Nanobody design against a stress-response A/B barrel protein

The target is a stress-response A/B barrel domain-containing protein from the Terrabacteria group.

Target sequence: MLRHVVMFGWKPEVPAEKVREIEDAFRALPARIPQVAAFEWGTDVSVQGFSRGFTHCFVVSFASEADRDGYQAHPDHQAFIALSRPNVAQLLTFDYFTTT

Starting nanobody, numbered sequentially along the chain: QVQLVESGGGLVQAGGSLRLSCAASGLISSIVGTGWFRQAPGKEREFVAAIDLDGRIEYADSVKGRFTISRDNSKNTQYLQMNSLKPEDTAVYYCAALTVSRGPRGYYEYYWGQGTQVTVSS

Predicted starting complex, target first:
Amino acid sequence: MLRHVVMFGWKPEVPAEKVREIEDAFRALPARIPQVAAFEWGTDVSVQGFSRGFTHCFVVSFASEADRDGYQAHPDHQAFIALSRPNVAQLLTFDYFTTT
Amino acid sequence: QVQLVESGGGLVQAGGSLRLSCAASGLISSIVGTGWFRQAPGKEREFVAAIDLDGRIEYADSVKGRFTISRDNSKNTQYLQMNSLKPEDTAVYYCAALTVSRGPRGYYEYYWGQGTQVTVSS
Repeated sequence: MLRHVVMFGWKPEVPAEKVREIEDAFRALPARIPQVAAFEWGTDVSVQGFSRGFTHCFVVSFASEADRDGYQAHPDHQAFIALSRPNVAQLLTFDYFTTT
Repeated sequence: QVQLVESGGGLVQAGGSLRLSCAASGLISSIVGTGWFRQAPGKEREFVAAIDLDGRIEYADSVKGRFTISRDNSKNTQYLQMNSLKPEDTAVYYCAALTVSRGPRGYYEYYWGQGTQVTVSS
């Protein structure tokens, strides 16, 4: 499995309603983009204070790099980027193949 | 839980056709999309085709115009009609289902069949 990890920290002026809108839009993608083979997400509950302003983590999984590339090119993904990106202060992406 | 059973694989000459079937059983009301993936020898599994509850259909570029996905809701079965088959279509074909658990924190679960072999000879 290829894991595509996406973490967000939002701009300070972004209201909670907008963040919820973005959460809902991201959560809708797996049902619309069939190249996605697994999906999970959450918000930071860490207690050690090392989250560095990131509040959200999404893990989107693919069977192959070709499927990830198809996901990234998909129109519904492009629409999600257009919705989310103007509101993001920090973005981290990290892609890896599972060893297990 | 959802269980998926594929059928219809086999050996066919290039240019030929096959129709795959995937019957779903179990908690079918939780299914929000179904589709097909395939895995050729020595390659990663890859997306082929899918259909969601609204009837939206997606195909991989490599199969567009040759493969057709459909479903029969009365039988909880989806089909993949594969026409104009090529040797590069040789693979194990897996039926897949996407489910959503109910509730405001619903999560996706992915279910896979055991696979059916498709072999296209030149």

All structures and changes in binding described here are computed predictions, not measurements.

The first trial is E109A, and its predicted effect on binding is unfavorable. The substitution removes a negative charge from the nanobody's CDR3 loop. Neither the starting design nor the variant can be placed reliably on the target, so no contact explains the result. The starting design remains the running best.

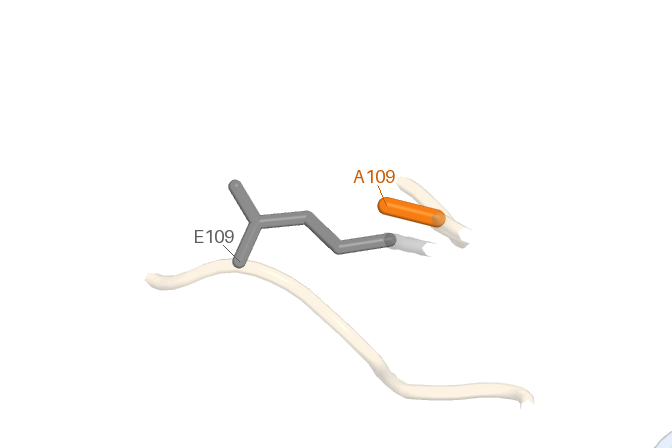
E109A, with the old binder laid onto the new pose and no target residue near enough to draw; close-ups show old side chains in gray, new ones in orange and target residues in blue. In every panel, a dashed line is a polar contact in that particular model; a bond that most other predictions lack is treated as absent in the text.

In the variant combining E58Q, R105S and G106T, the predicted bond with the target is weaker than in the running best. It neutralizes an acid in CDR2 and puts two small hydroxyl side chains into CDR3. The binding mode stays uncertain, and the three effects cannot be separated.

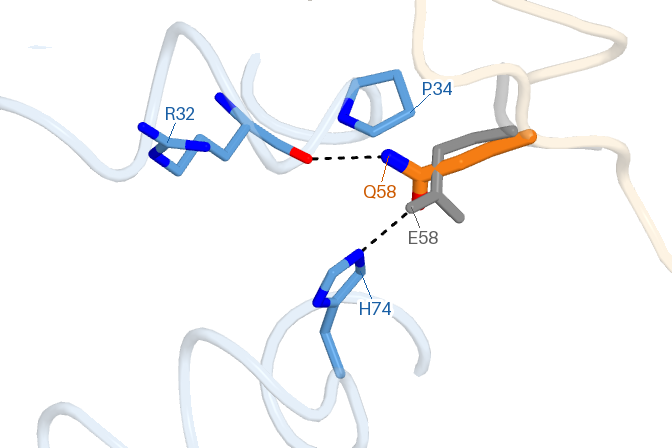
E58Q with target residues Arg32, Pro34 and His74.

With E58T, R105W and Y108I together, the modelled interaction is undermined. The nanobody gives up two charges, and its CDR3 gains an indole while trading a phenol for a branched aliphatic group. Again there is no dependable pose to interpret.

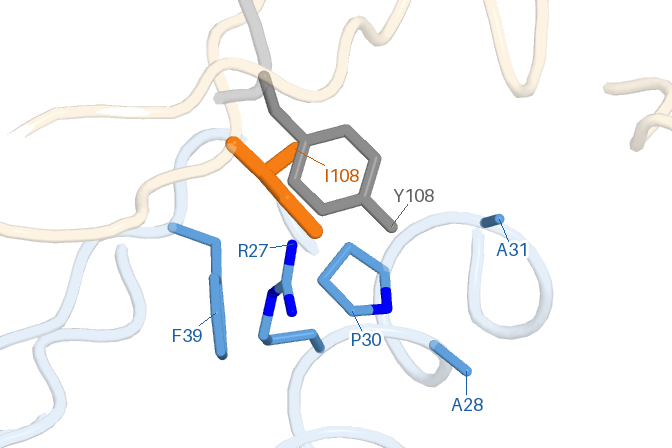
Y108I with target residues Arg27, Ala28, Pro30, Ala31 and Phe39.

Predicted engagement of the target by the Y108F variant wanes. Only the hydroxyl of this CDR3 tyrosine is removed. That hints at a use for the group, though neither design is positioned firmly enough to identify a partner.

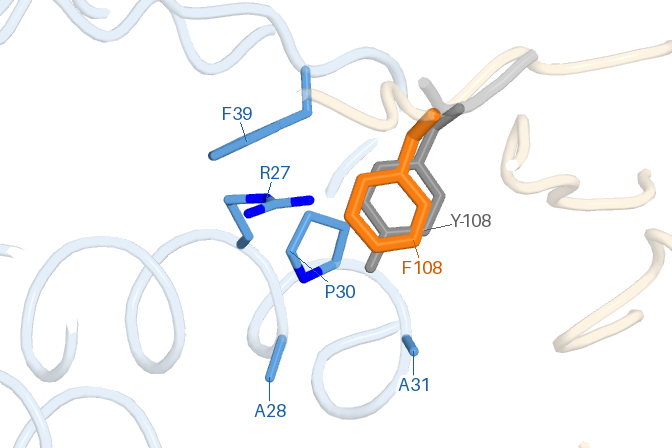
Y108F with target residues Arg27, Ala28, Pro30, Ala31 and Phe39.

For L98F, G106L and Y110Q combined, the computed effect on binding is unfavorable. Two CDR3 positions become bulkier and a third loses its ring. The placement is still unresolved, leaving the cause open.

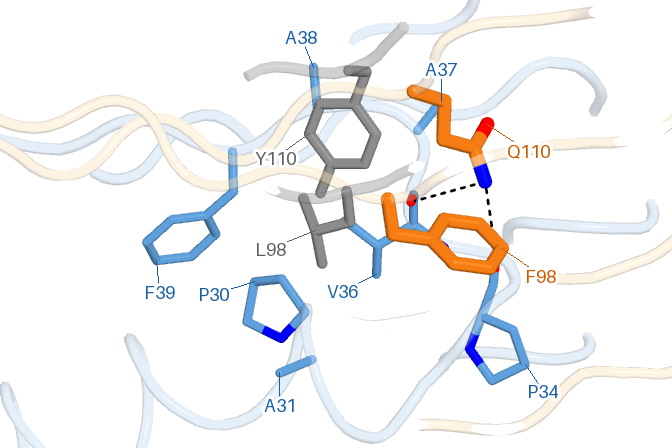
Y110Q and L98F with target residues Pro30, Ala31, Pro34, Val36, Ala37, Ala38 and Phe39.

In the I57T variant, the predicted bond with the target is stronger than in the running best. The nanobody now takes up a defined pose, although its CDR2 residue Thr57 has no consistent contact with the target. Threonine keeps isoleucine's branched shape while adding polarity, and any benefit is presumably indirect. This variant becomes the running best.

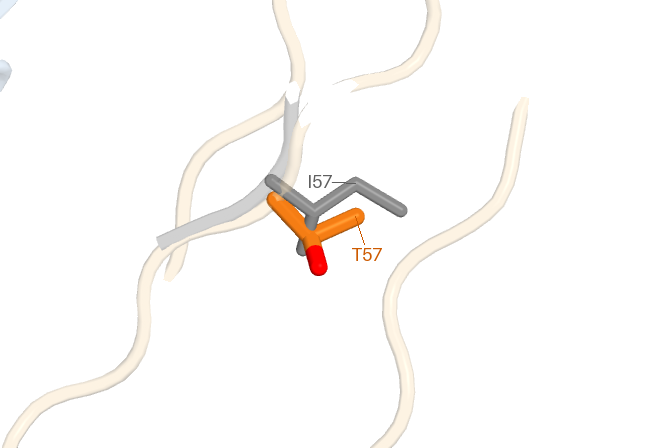
I57T, with no target residue close enough to draw.

Due to Y110L, the modelled interaction is undermined. In the running best, the nanobody's Tyr110 lies against target Val36, Ala37 and Ala38. With leucine the pose becomes uncertain, suggesting that hydrophobicity alone cannot replace the tyrosine. The substitution is dropped.

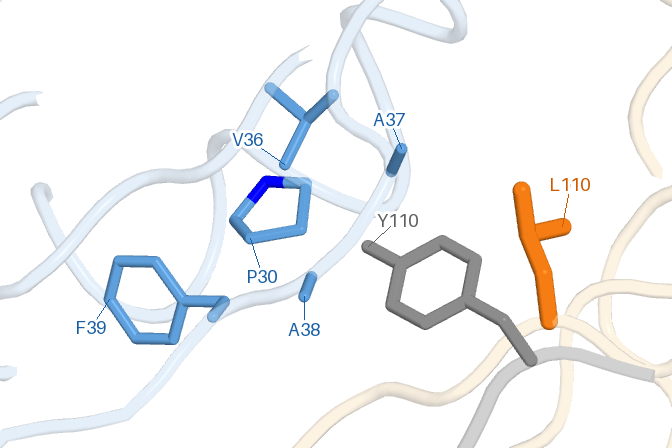
Y110L, with the variant laid onto the earlier design's pose, beside target Pro30, Val36, Ala37, Ala38 and Phe39.

Predicted engagement by the variant carrying L53T, E58Q and G106T intensifies greatly. Position 53 in CDR2 has no steady target contact either way. Gln58 retains the glutamate's packing against target Pro34 and hydrogen bond to His74, and adds a bond to the backbone of target Arg32, plausibly because an amide can donate where a carboxylate cannot. Gly106 only grazes target Arg27, while Thr106 also brushes Phe39 and Trp41.

The surrounding contacts shift too. The nanobody's Tyr107 settles against target Glu40, its Tyr108 pairs backbone to backbone with target Phe39, and its Tyr110 bonds to the backbone of target Pro34. Meanwhile its Arg56 loses a bond to the target's Arg32 backbone, and its Arg105 loses salt bridges to target Glu23 and Asp24. Closer pairing of CDR3 with the target strand may outweigh those losses. No single substitution can take the credit, and all three enter the running best.

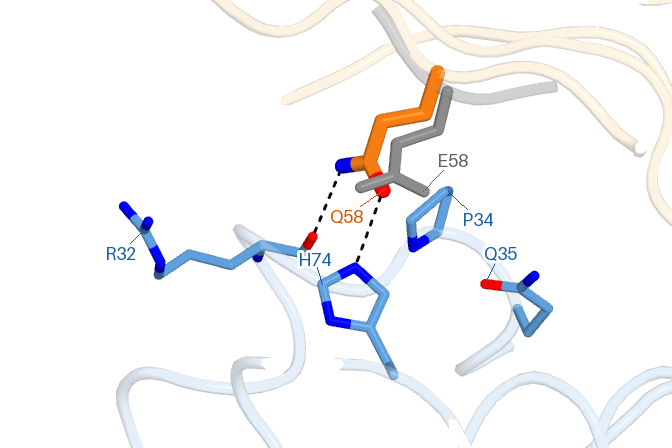
E58Q with target residues Arg32, Pro34, Gln35 and His74.

For T106S, the predicted effect on binding is strongly unfavorable. Ser106 forms a hydrogen bond to target Arg27, and the nanobody's Tyr110 picks up packing against target Ala38, but the three tyrosine contacts gained in the previous trial disappear. Serine lacks only threonine's methyl group, so that branch may help hold CDR3 in register with the strand. Thr106 stays.

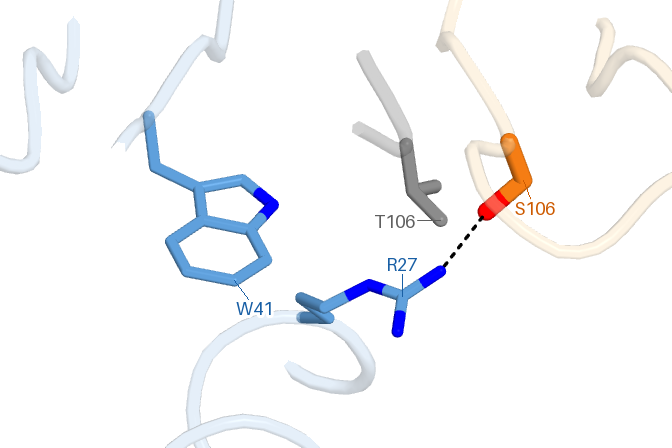
T106S with target residues Arg27 and Trp41.

In the Y107F variant, the expected bond with the target is much weaker than in the running best. The nanobody's Tyr107 rests against target Glu40, whereas phenylalanine leaves no reliable pose. A polar ring tip may suit this acidic neighbor, but no hydrogen bond is modelled to account for so large a loss.

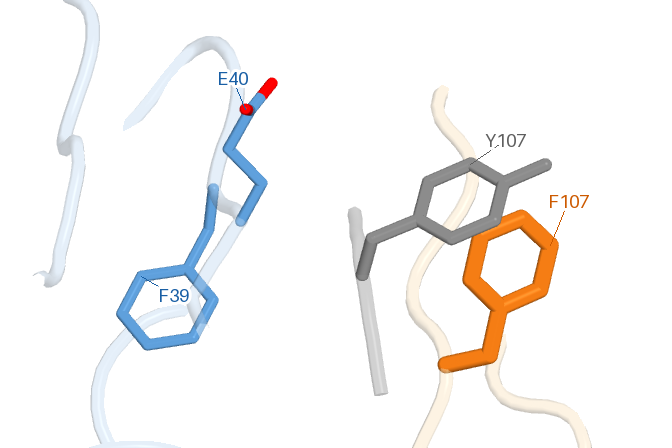
Y107F with target residues Phe39 and Glu40.

Due to D52E, the predicted interaction is severely undermined. Asp52 in CDR2 makes only glancing contact with target Ala31, yet lengthening it by one methylene at the same charge leaves the pose undefined. Limited room or a role in shaping the loop could be responsible, and the contacts do not say which.

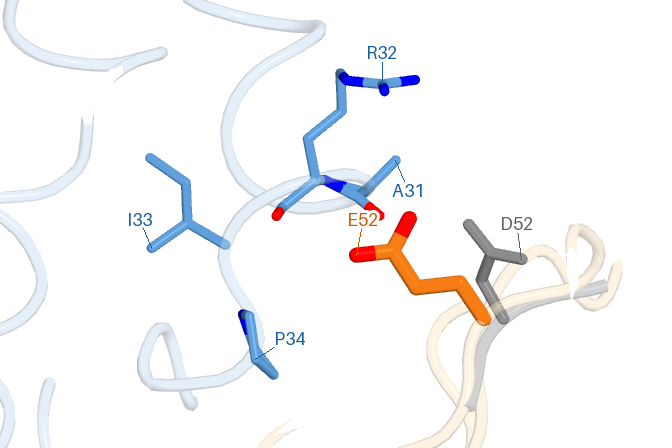
D52E with target residues Ala31, Arg32, Ile33 and Pro34.

Modelled engagement by the Y108S variant wanes sharply. The nanobody's Tyr108 covers target Pro30 and Phe39 and hydrogen-bonds to the backbone of Arg27. Serine keeps only the main-chain pairing with Phe39. That pairing is evidently insufficient without a ring to fill the space between the target's helix and strand and carry a hydroxyl across it.

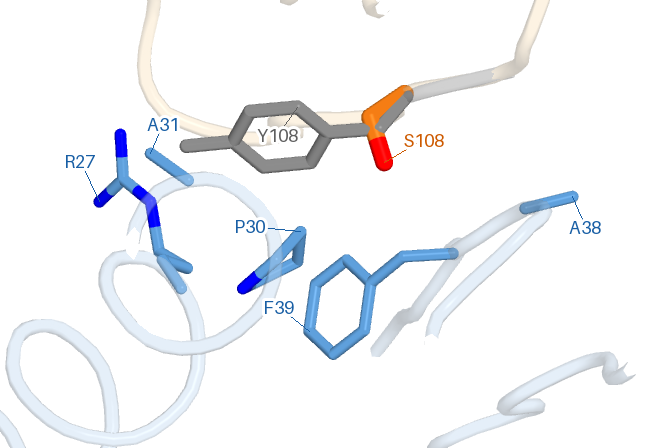
Y108S with target residues Arg27, Pro30, Ala31, Ala38 and Phe39.

For Y107I, Y108R and Y110S together, the computed effect on binding is strongly unfavorable. These CDR3 tyrosines contact the target from Pro34 to Glu40 and reach back to Arg27 and Pro30. Without them the nanobody has no settled placement, consistent with a central role for the group, though their individual shares cannot be read from this trial.

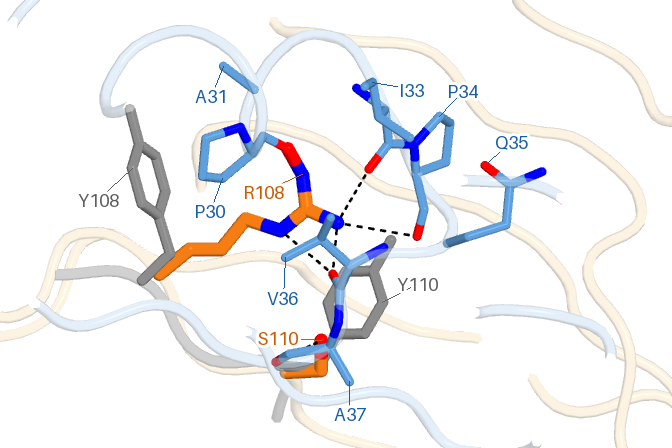
Y108R and Y110S with target residues Pro30, Ala31, Ile33, Pro34, Gln35, Val36 and Ala37.

In the R105F variant, the predicted bond with the target is far weaker than in the running best. The nanobody's Arg105 only skims target Trp41, Gly42 and Thr43, but phenylalanine makes the whole pose uncertain. A flexible, charged side chain may suit this spot better than a rigid ring, although such light contacts explain little.

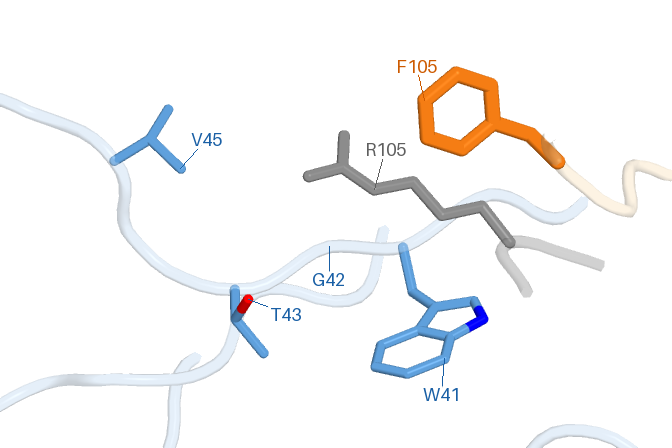
R105F, with the variant laid onto the earlier design's pose, beside target Trp41, Gly42, Thr43 and Val45.

Due to Y110H, the modelled interaction is badly undermined. The nanobody's Tyr110 bonds to the backbone of target Pro34, and both lies against target Ala37 and pairs with its main chain. With histidine no dependable pose remains. Its ring is polar but shorter, and probably cannot span the same distance.

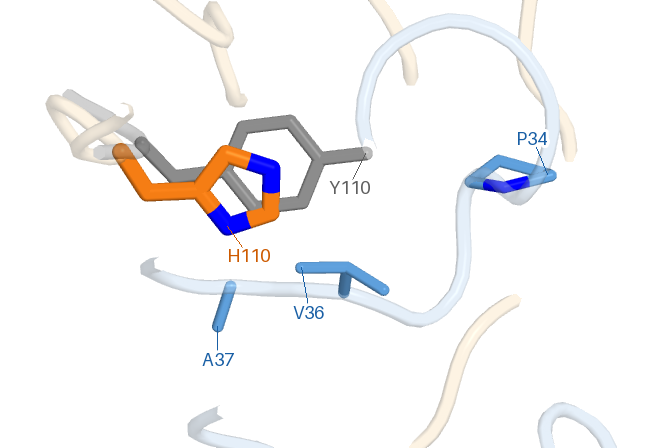
Y110H with target residues Pro34, Val36 and Ala37.

Predicted engagement by the L98K variant intensifies. Leu98 in CDR3 makes marginal contact with target Pro30, Ala31 and Val36, while Lys98 hydrogen-bonds to the backbones of Pro30, Ile33 and Val36. Here a target helix gives way to a loop, and its free carbonyl oxygens likely form a good site for an ammonium group. The nanobody's Val32, in CDR1, and Tyr108 also gain packing against target Ala31. L98K joins the running best.

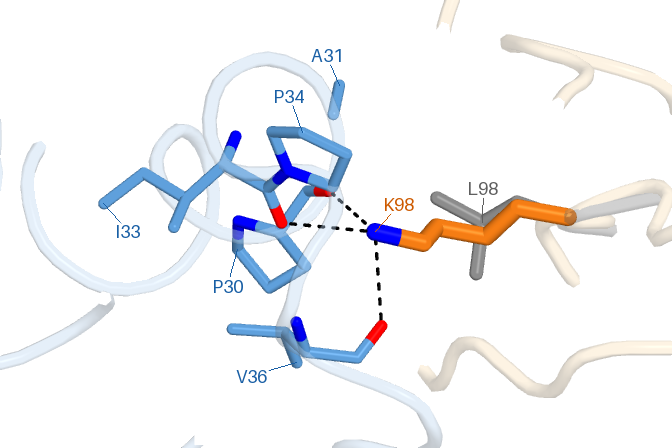
L98K with target residues Pro30, Ala31, Ile33, Pro34 and Val36.

For K98R, the expected effect on binding is strongly unfavorable. Arginine preserves the positive charge, but lysine's bonds to the target backbone give way to an uncertain pose. The site seems to select for shape as well, with a compact ammonium fitting where a broad, flat guanidinium does not. Lys98 stays.

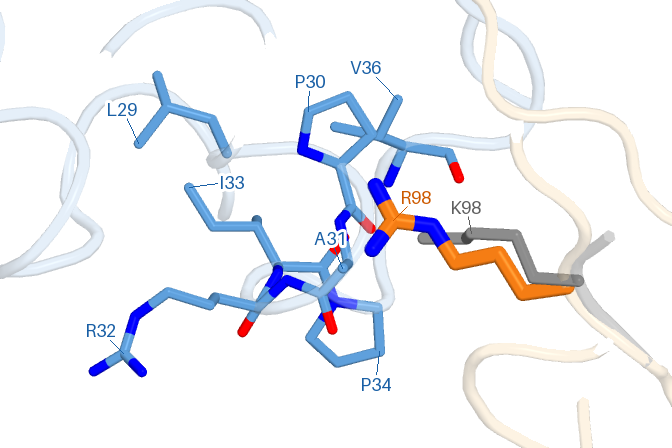
K98R, with the variant laid onto the earlier design's pose, beside target Leu29, Pro30, Ala31, Arg32, Ile33, Pro34 and Val36.

In the T106K variant, the predicted bond with the target is weaker than in the running best, where Thr106 now packs against and hydrogen-bonds to target Arg27. Lysine merely brushes Arg27, Phe39 and Trp41. The nanobody's Tyr108 also loses its bond to the Arg27 backbone, and its Val32 loses contact with target Ala31. Like serine, lysine lacks threonine's branch, and it may also be repelled by the arginine.

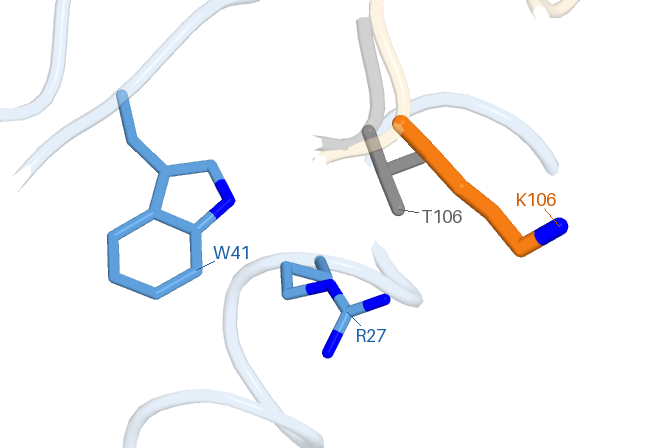
T106K with target residues Arg27 and Trp41.

Due to Y110F, the computed interaction is greatly undermined. Phe110 rests against target Val36, Ala37 and Ala38, but the hydrogen bonds to the Pro34 and Ala37 backbones are gone. The nanobody also loses Tyr107's contact with target Glu40 and Tyr108's pairing with target Phe39, and relief of a like-charge approach between its Glu44 and target Glu65 does not compensate. The hydroxyl appears to anchor the loop, which fits the leucine and histidine results too.

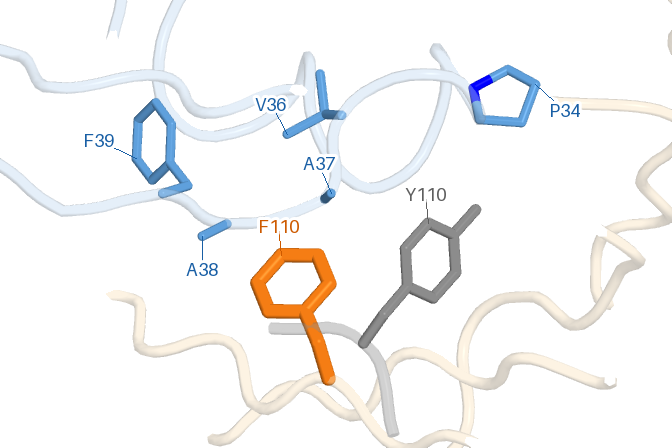
Y110F with target residues Pro34, Val36, Ala37, Ala38 and Phe39.

The best design overall carries L53T, I57T, E58Q, L98K and G106T. It has a confidently modelled interface and is predicted to bind far better than the start.

Final sequence: QVQLVESGGGLVQAGGSLRLSCAASGLISSIVGTGWFRQAPGKEREFVAAIDTDGRTQYADSVKGRFTISRDNSKNTQYLQMNSLKPEDTAVYYCAAKTVSRGPRTYYEYYWGQGTQVTVSS

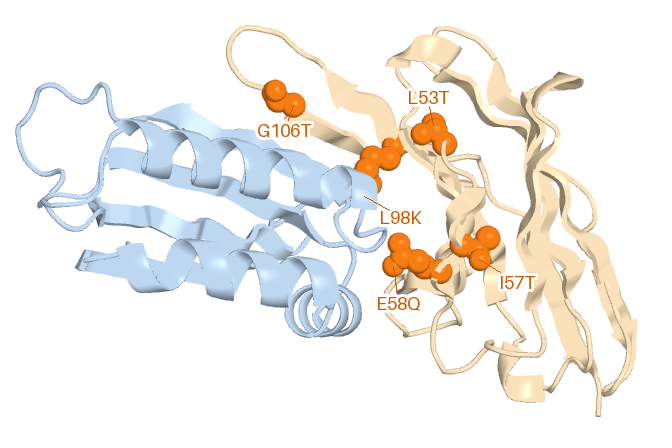
The whole final complex, with the target in pale blue, the binder in pale orange and side chains that differ from the start as orange spheres.

The predictions favor a binder that lays CDR3 along the target's Ala37 to Thr43 strand and satisfies nearby backbone groups. Binder positions 108 and 110 call for tyrosine, with a ring for packing and a hydroxyl that can reach the target backbone at Arg27 and Pro34, respectively. Tyrosine is also preferred at 107, against target Glu40. Position 98 favors lysine among the carbonyls of target Pro30, Ile33 and Val36. Position 106 favors threonine beside target Arg27, and position 105 arginine along target Trp41 to Thr43.

In CDR2, the predictions support a short Asp52, Thr57 for reasons the contacts leave unexplained, and Gln58 between target Arg32 and His74, though the glutamine helps only in a combined trial. Framework residues add contacts, with the binder's Phe47 against target Pro34 and Gln35. Against predicted binding count the removal of tyrosine hydroxyls or rings, a phenylalanine at 105, and even conservative swaps such as D52E, K98R and T106S, since the modelled site appears to depend on exact reach and shape as well as charge.